# Side-chain swaps in a minibinder against a Polyangium DUF6968 protein

The target was a DUF6968 domain-containing protein from Polyangium, possibly a single domain of it: MLVIAEREYEFVFDDARPSEKVWLRVGAPEEKDASKWVLPFEIIGPGQRRMERVFSAVDAVQSLQWGLQMIALELRSLQSSARGKLHFLDEESLGFDPLNIP

The starting binder had 67 residues: SLLDSDKPLTIEEKEQGIKVLEKLVEKSKSKNNKAFFKLQLKELKEAPDGTFLPSAVFIRFFIQQAQ

The predicted pose of the binder on its target:
């Protein structure tokens, strides 16, 4: 996977043990055939956890669009399975908030 | 289940996922979204029962939203 984007989170456990780092890495879209592209990504942490996935879409742009939504779902699943919350920029957030300009 | 991202879809989840995706294909107005949902539907139908499907968490999410 050619990494094109990275994000670091702080994983704050529900049971008050010391927090740990989690890394998201997103790879460049890869063509598998004429109507199938995949977005590779990995999520590293907390502890020894590692997830590597590819997400299928019809072209490279769609793989980025829907792939980021898939990644957000995987991050929420990690919060449940590892019993904690992800923090980005010192707040409980996955960092995919919609842009609302006052 | 919230803990199911690493596990294959159950038979019930696959059946419900097919129904939800068929509805999303039908209801989507844009060809972009229809093509996306058709690809997910094709992959779900073609996956052997009991095999891991990388989109499983996505399928579970859409099943939950249809409740």
């Amino acid at each position: 996977m050619l990494v094109i984007a990275e994000r670091e989170y702080e994983f704050v456990f529900d049971d008050a043990r010391p927090s740990e780092k989690v890394w998201l890495r997103v790879g460049a879209p890869e063509e598998k055939d004429a109507s199938k592209w995949v977005l590779p990504f990995e999520i590293i942490g907390p502890g020894q956890r590692r997830m590597e996935r590819v997400f299928s879409a019809v072209d490279a742009v769609q793989s980025l669009q829907w792939g980021l939504q898939m990644i957000a779902l995987e991050l929420r699943s990690l919060q449940s399975s590892a019993r904690g919350k992800l923090h980005f920029l010192d707040e409980e957030s996955l960092g995919f908030d919609p842009l609302n300009i006052p | 289940s919230l803990l199911d991202s690493d596990k294959p879809l159950t038979i019930e989840e696959k059946e419900q996922g097919i129904k939800v995706l068929e509805k999303l294909v039908e209801k989507s107005k844009s060809k972009n979204n229809k093509a996306f949902f058709k690809l997910q539907l094709k992959e779900l139908k073609e996956a052997p029962d009991g095999t891991f499907l990388p989109s499983a968490v996505f399928i579970r999410f859409f099943i939950q939203q249809a409740q």

The site spanned a target strand, from Arg53 to Ala57, and a helical face bearing Trp66, Met70, Leu73 and Glu74. The binder met it with its second and third helices, the loop between them and its N-terminal loop. All structures and effects on binding were computed from modelled interfaces, and none was measured.

## Histidine in place of Pro54

Histidine in place of the binder's Pro54 gave stronger predicted binding. The loop proline had only grazed the target, whereas histidine lay against target Arg53 and Val54 and hydrogen-bonded to the Val54 backbone. It probably satisfied an exposed polar group on the strand, and this candidate became the running best.

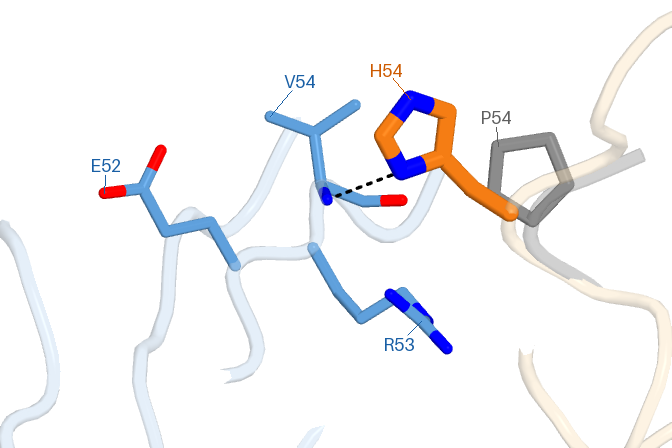
Histidine in place of Pro54 near target Glu52, Arg53 and Val54, with the old side chain gray, the new one orange and target residues blue. Throughout, dashed lines are the polar contacts of just the one model drawn; the description keeps to bonds found in a majority of the models.

## Phenylalanine in place of Leu3

With phenylalanine in place of Leu3, predicted binding was essentially unchanged. Both side chains merely brushed target Ser77 from the N-terminal loop, so the ring apparently found little to grip. Leucine stayed.

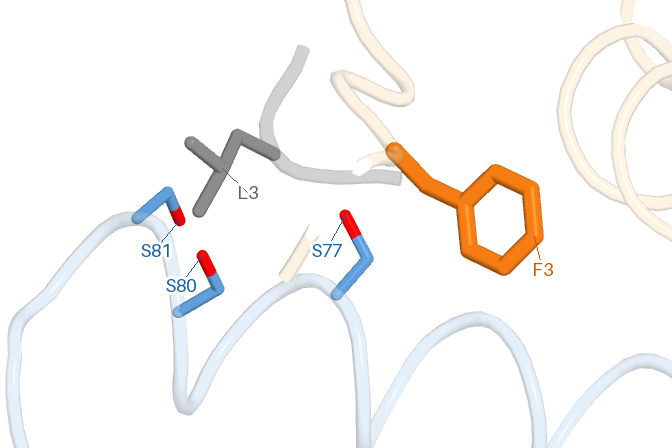
Phenylalanine in place of Leu3, with target Ser77, Ser80 and Ser81.

## Isoleucine in place of Val57, glutamine in place of Phe61

Isoleucine in place of Val57, together with glutamine in place of Phe61, was expected to enhance affinity. Both third-helix positions kept their target partners: Met70, Leu73 and Glu74 for residue 57, and Leu73 for residue 61. Isoleucine's extra carbon may have improved the fit, but neither swap was tested alone. Both were carried forward.

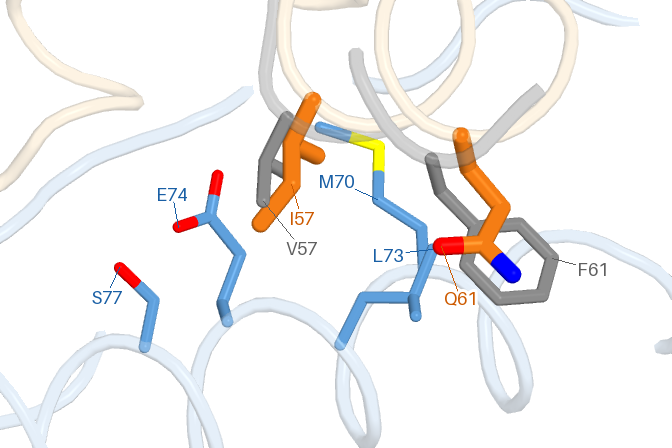
Isoleucine in place of Val57 and glutamine in place of Phe61, with target Met70, Leu73 and Glu74.

## Glycine in place of Phe36

Predicted binding strengthened with glycine in place of Phe36, in the second helix. The ring had rested on target Phe55, Gln62 and Trp66, while glycine made only faint contact. However, binder Asn33 and Phe37 now settled against Trp66, and Gln40 against Phe55. Removing bulk may have let these neighbors approach, and the swap joined the running best.

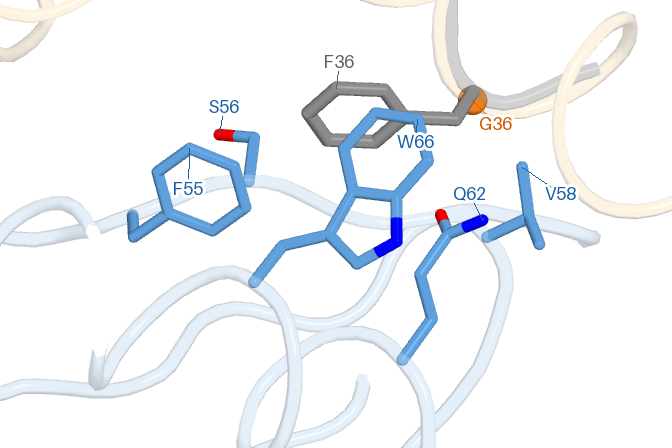
Glycine in place of Phe36, with target Phe55, Gln62 and Trp66.

## Tyrosine in place of Leu39, valine in place of His54

A candidate with tyrosine in place of Leu39 and valine in place of His54 had much weaker predicted binding. Tyrosine kept leucine's contacts with target Ser56, Ala57 and Val58, but valine could not make histidine's hydrogen bond. Binder Glu43 also lost its salt bridge to target Lys36 and its hydrogen bond to Ser56. These polar losses were plausible causes, and both swaps were dropped.

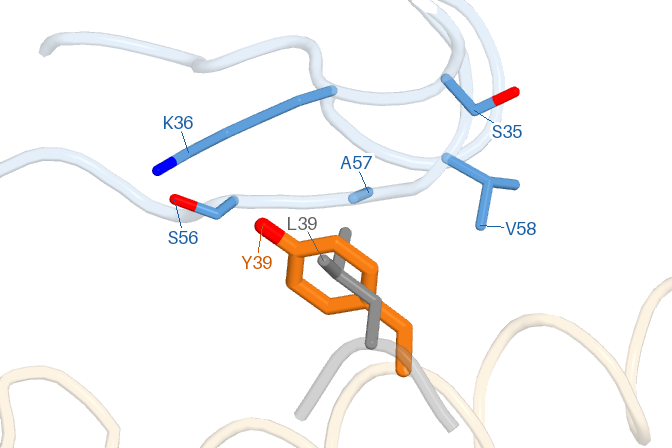
Tyrosine in place of Leu39, with target Ser56, Ala57 and Val58.

## Alanine in place of Leu39

Alanine in place of Leu39 was expected to reduce affinity. Leucine had reached from the second helix across target Ser56, Ala57 and Val58, whereas alanine only skimmed the last two. A methyl group seemed too short to cover this patch, so leucine remained.

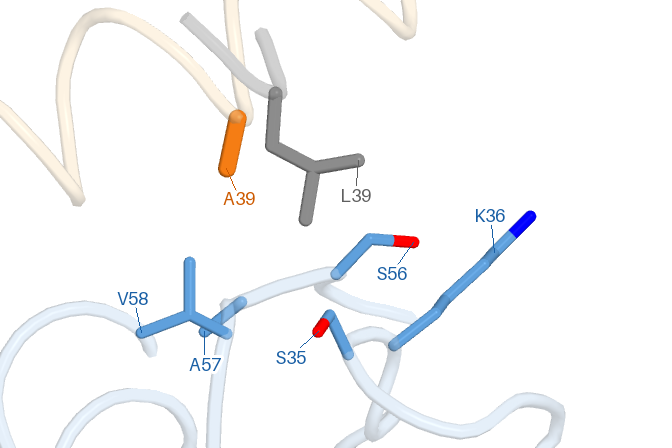
Alanine in place of Leu39, with target Ser56, Ala57 and Val58.

## Leucine in place of His54

Leucine in place of His54 weakened predicted binding sharply and was discarded. It still lay against target Arg53 and Val54, but its hydrocarbon side chain could not hydrogen-bond to the backbone. Packing alone appeared insufficient here.

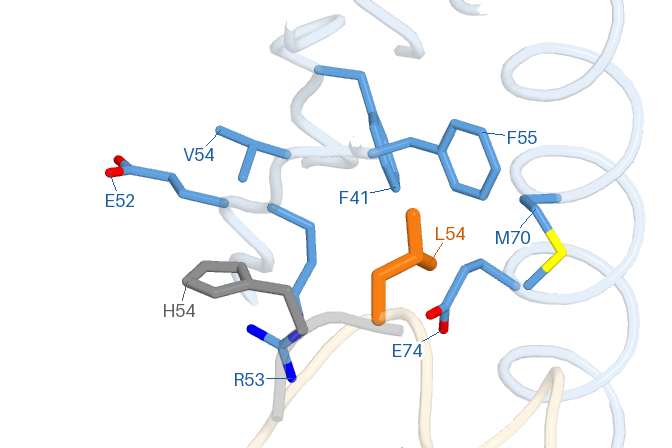
Leucine in place of His54, with target Arg53, Val54 and Phe55.

## Proline in place of His54

Restoring proline in place of His54 gave weaker predicted binding. Close contact with target Arg53 and Val54 faded, and the backbone hydrogen bond disappeared, again suggesting that the bond mattered. The contacts did not explain why proline cost less than leucine. Histidine was retained.

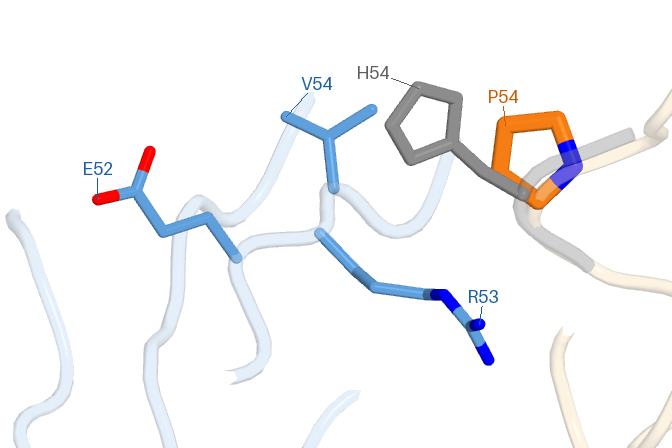
Proline in place of His54, with target Glu52, Arg53 and Val54.

## Aspartate in place of Ser5, leucine in place of Gln40

Aspartate in place of Ser5, combined with leucine in place of Gln40, was expected to reduce affinity. The loop serine had hydrogen-bonded to target Arg53 and Glu74. The second-helix glutamine had rested on target Phe55 and bonded to the Ser56 backbone. Neither replacement kept these bonds, and aspartate may also have been repelled by Glu74. Either loss could have been responsible, and neither swap was kept.

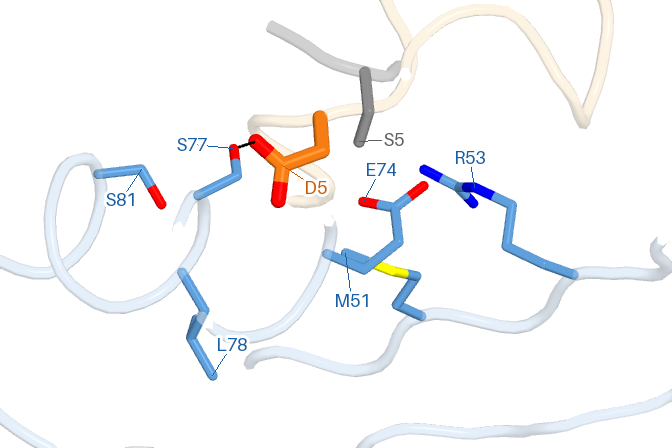
Aspartate in place of Ser5, with target Arg53, Glu74 and Ser81.

## Tryptophan in place of Glu43

Predicted binding fell steeply with tryptophan in place of Glu43. The ring lay against target Lys36 and Ser56 but lacked glutamate's salt bridge and hydrogen bond to them. Binder His54 also lost its backbone bond, suggesting that the bulk disturbed the nearby loop. Glutamate stayed in the second helix.

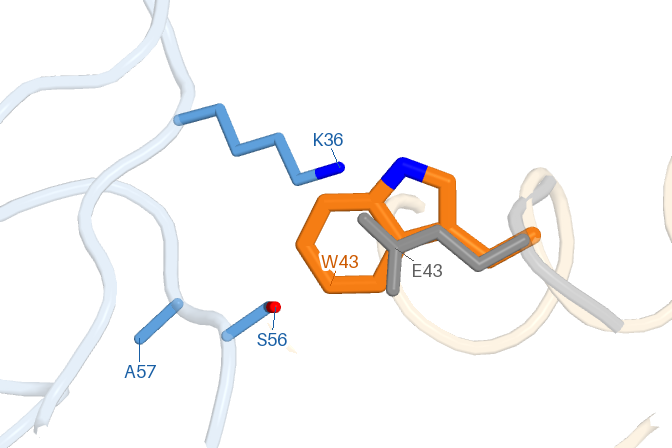
Tryptophan in place of Glu43, with target Lys36, Ser56 and Ala57.

## Serine in place of Asp6

Serine in place of Asp6 left predicted affinity about level. The loop's salt bridge to target Arg53 vanished, while binder Phe37 and Phe58 gained contact with target Ile101. Either the bridge contributed little, as is common for exposed charge pairs, or the gains offset it. The running best was unchanged.

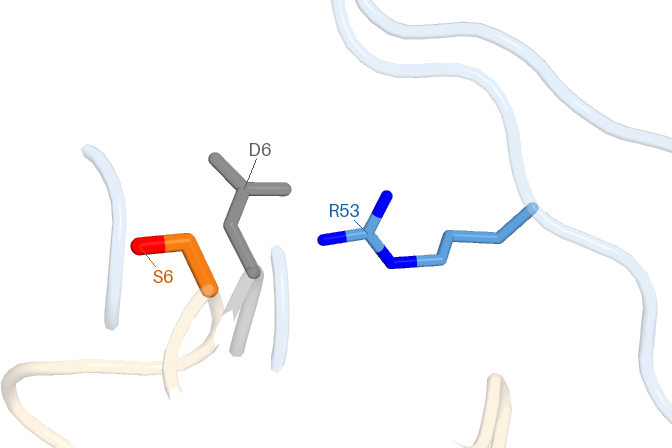
Serine in place of Asp6, with target Arg53.

## Phenylalanine in place of Leu3, serine in place of Asn32

Pairing phenylalanine in place of Leu3 with serine in place of Asn32 gave stronger predicted binding. Leucine had only brushed target Ser81, but the ring now nestled among Arg49, Arg50, Met51 and Leu78, and binder Leu2 also leaned on Arg49. Serine kept the second helix's backbone hydrogen bond to target Gln62. The new packing was a plausible cause, although phenylalanine alone had made no difference in an earlier design, so credit remained uncertain. Both swaps entered the running best.

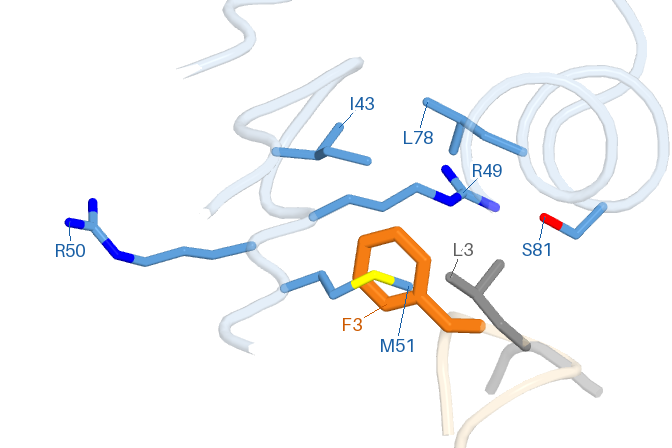
Phenylalanine in place of Leu3, with target Arg49, Arg50, Met51 and Leu78.

## Alanine in place of Ser5, methionine in place of Ile57

Alanine in place of Ser5 and methionine in place of Ile57 were together expected to reduce affinity greatly. Alanine bonded to target Arg53 through its backbone but lacked the hydroxyl that had linked Arg53 and Glu74. Methionine touched Glu74 but lost isoleucine's hold on Met70 and Leu73. Both losses may have contributed, and the candidate was set aside.

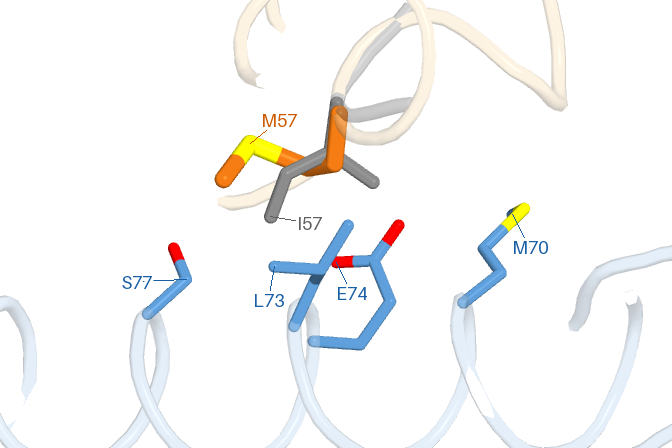
Methionine in place of Ile57, with target Met70, Leu73 and Glu74.

## Lysine in place of Ser32, valine in place of His54

With lysine in place of Ser32 and valine in place of His54, predicted binding was far weaker. Lysine preserved the backbone bond to target Gln62, whereas valine scarcely reached target Val54 and made no hydrogen bond. This fitted the other histidine replacements, though lysine's share was unknown. Neither swap was adopted.

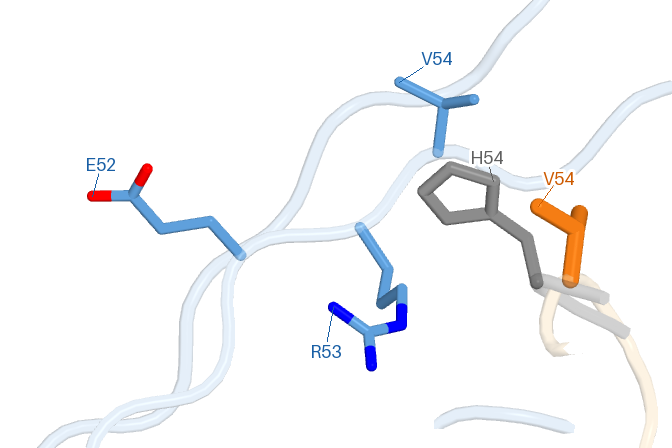
Valine in place of His54, with target Glu52, Arg53 and Val54.

## Glutamate in place of Gln40, arginine in place of Glu43

Glutamate in place of Gln40, alongside arginine in place of Glu43, gave much weaker predicted binding. The complex could not be modelled reliably, so any explanation was tentative. Arginine would put a positive charge near target Lys36, and glutamate lacks the amide that could donate a hydrogen bond to the Ser56 backbone. The running best stood.

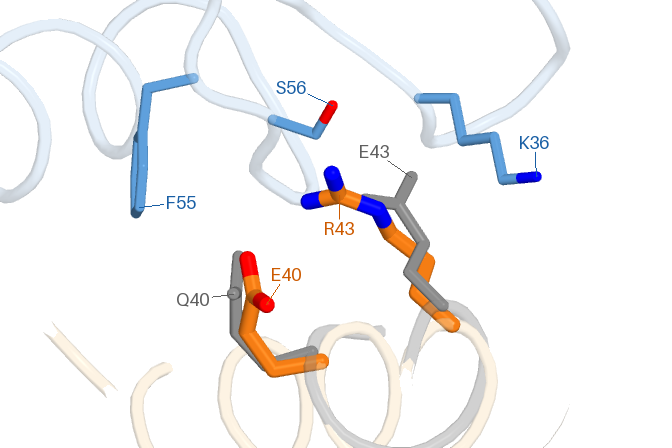
Glutamate in place of Gln40 and arginine in place of Glu43, with target Lys36, Phe55 and Ser56.

## Tryptophan in place of Phe58

Tryptophan in place of Phe58 made no appreciable difference to predicted binding. This third-helix position kept target Phe55, Trp66 and Met70 and added Gln69, while binder Gln40 lost contact with Phe55. The patch seemed to accommodate either ring, and phenylalanine was kept.

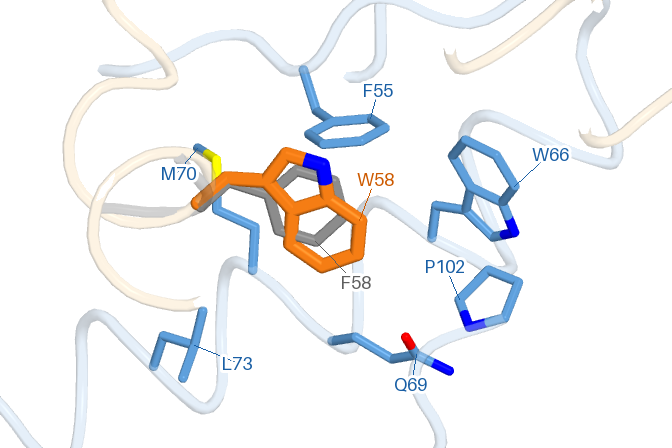
Tryptophan in place of Phe58, with target Phe55, Trp66, Gln69 and Met70.

## The final design and what the predictions favored

The best design overall carried the swaps to Phe3, Ser32, Gly36, His54, Ile57 and Gln61: SLFDSDKPLTIEEKEQGIKVLEKLVEKSKSKSNKAGFKLQLKELKEAPDGTFLHSAIFIRQFIQQAQ

Its interface was modelled with confidence, and its predicted binding was far stronger than that of the starting binder.

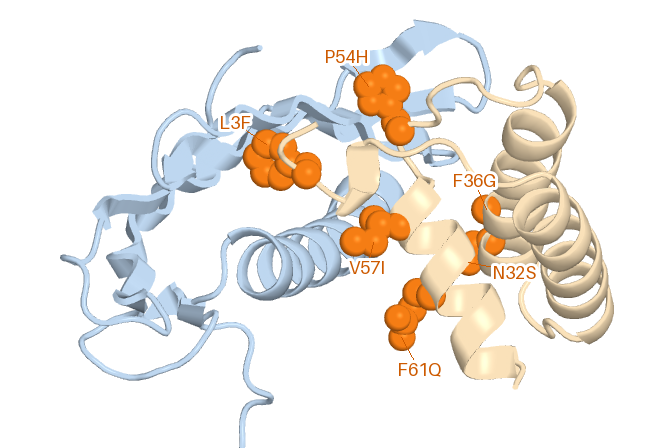
The final complex, with the target pale blue, the binder pale orange and side chains differing from the start as orange spheres.

Along the target strand, the predictions favored polar partners: histidine at binder position 54 for the Val54 backbone, and glutamate at 43 for Lys36 and Ser56. Paired swaps also supported keeping binder Ser5 and Gln40 as hydrogen-bonding residues.

Elsewhere they favored well-fitted nonpolar side chains: leucine at binder position 39 over target Ser56 and Ala57, either tested ring at 58 against Trp66, and glycine over phenylalanine at 36. Isoleucine at 57, against target Met70 and Leu73, and phenylalanine at 3, against Met51 and Leu78, helped only as members of pairs.

The changes to avoid, by these predictions, were nonpolar residues at binder position 54, tryptophan and probably a positive charge at 43, and shortening Leu39 to alanine.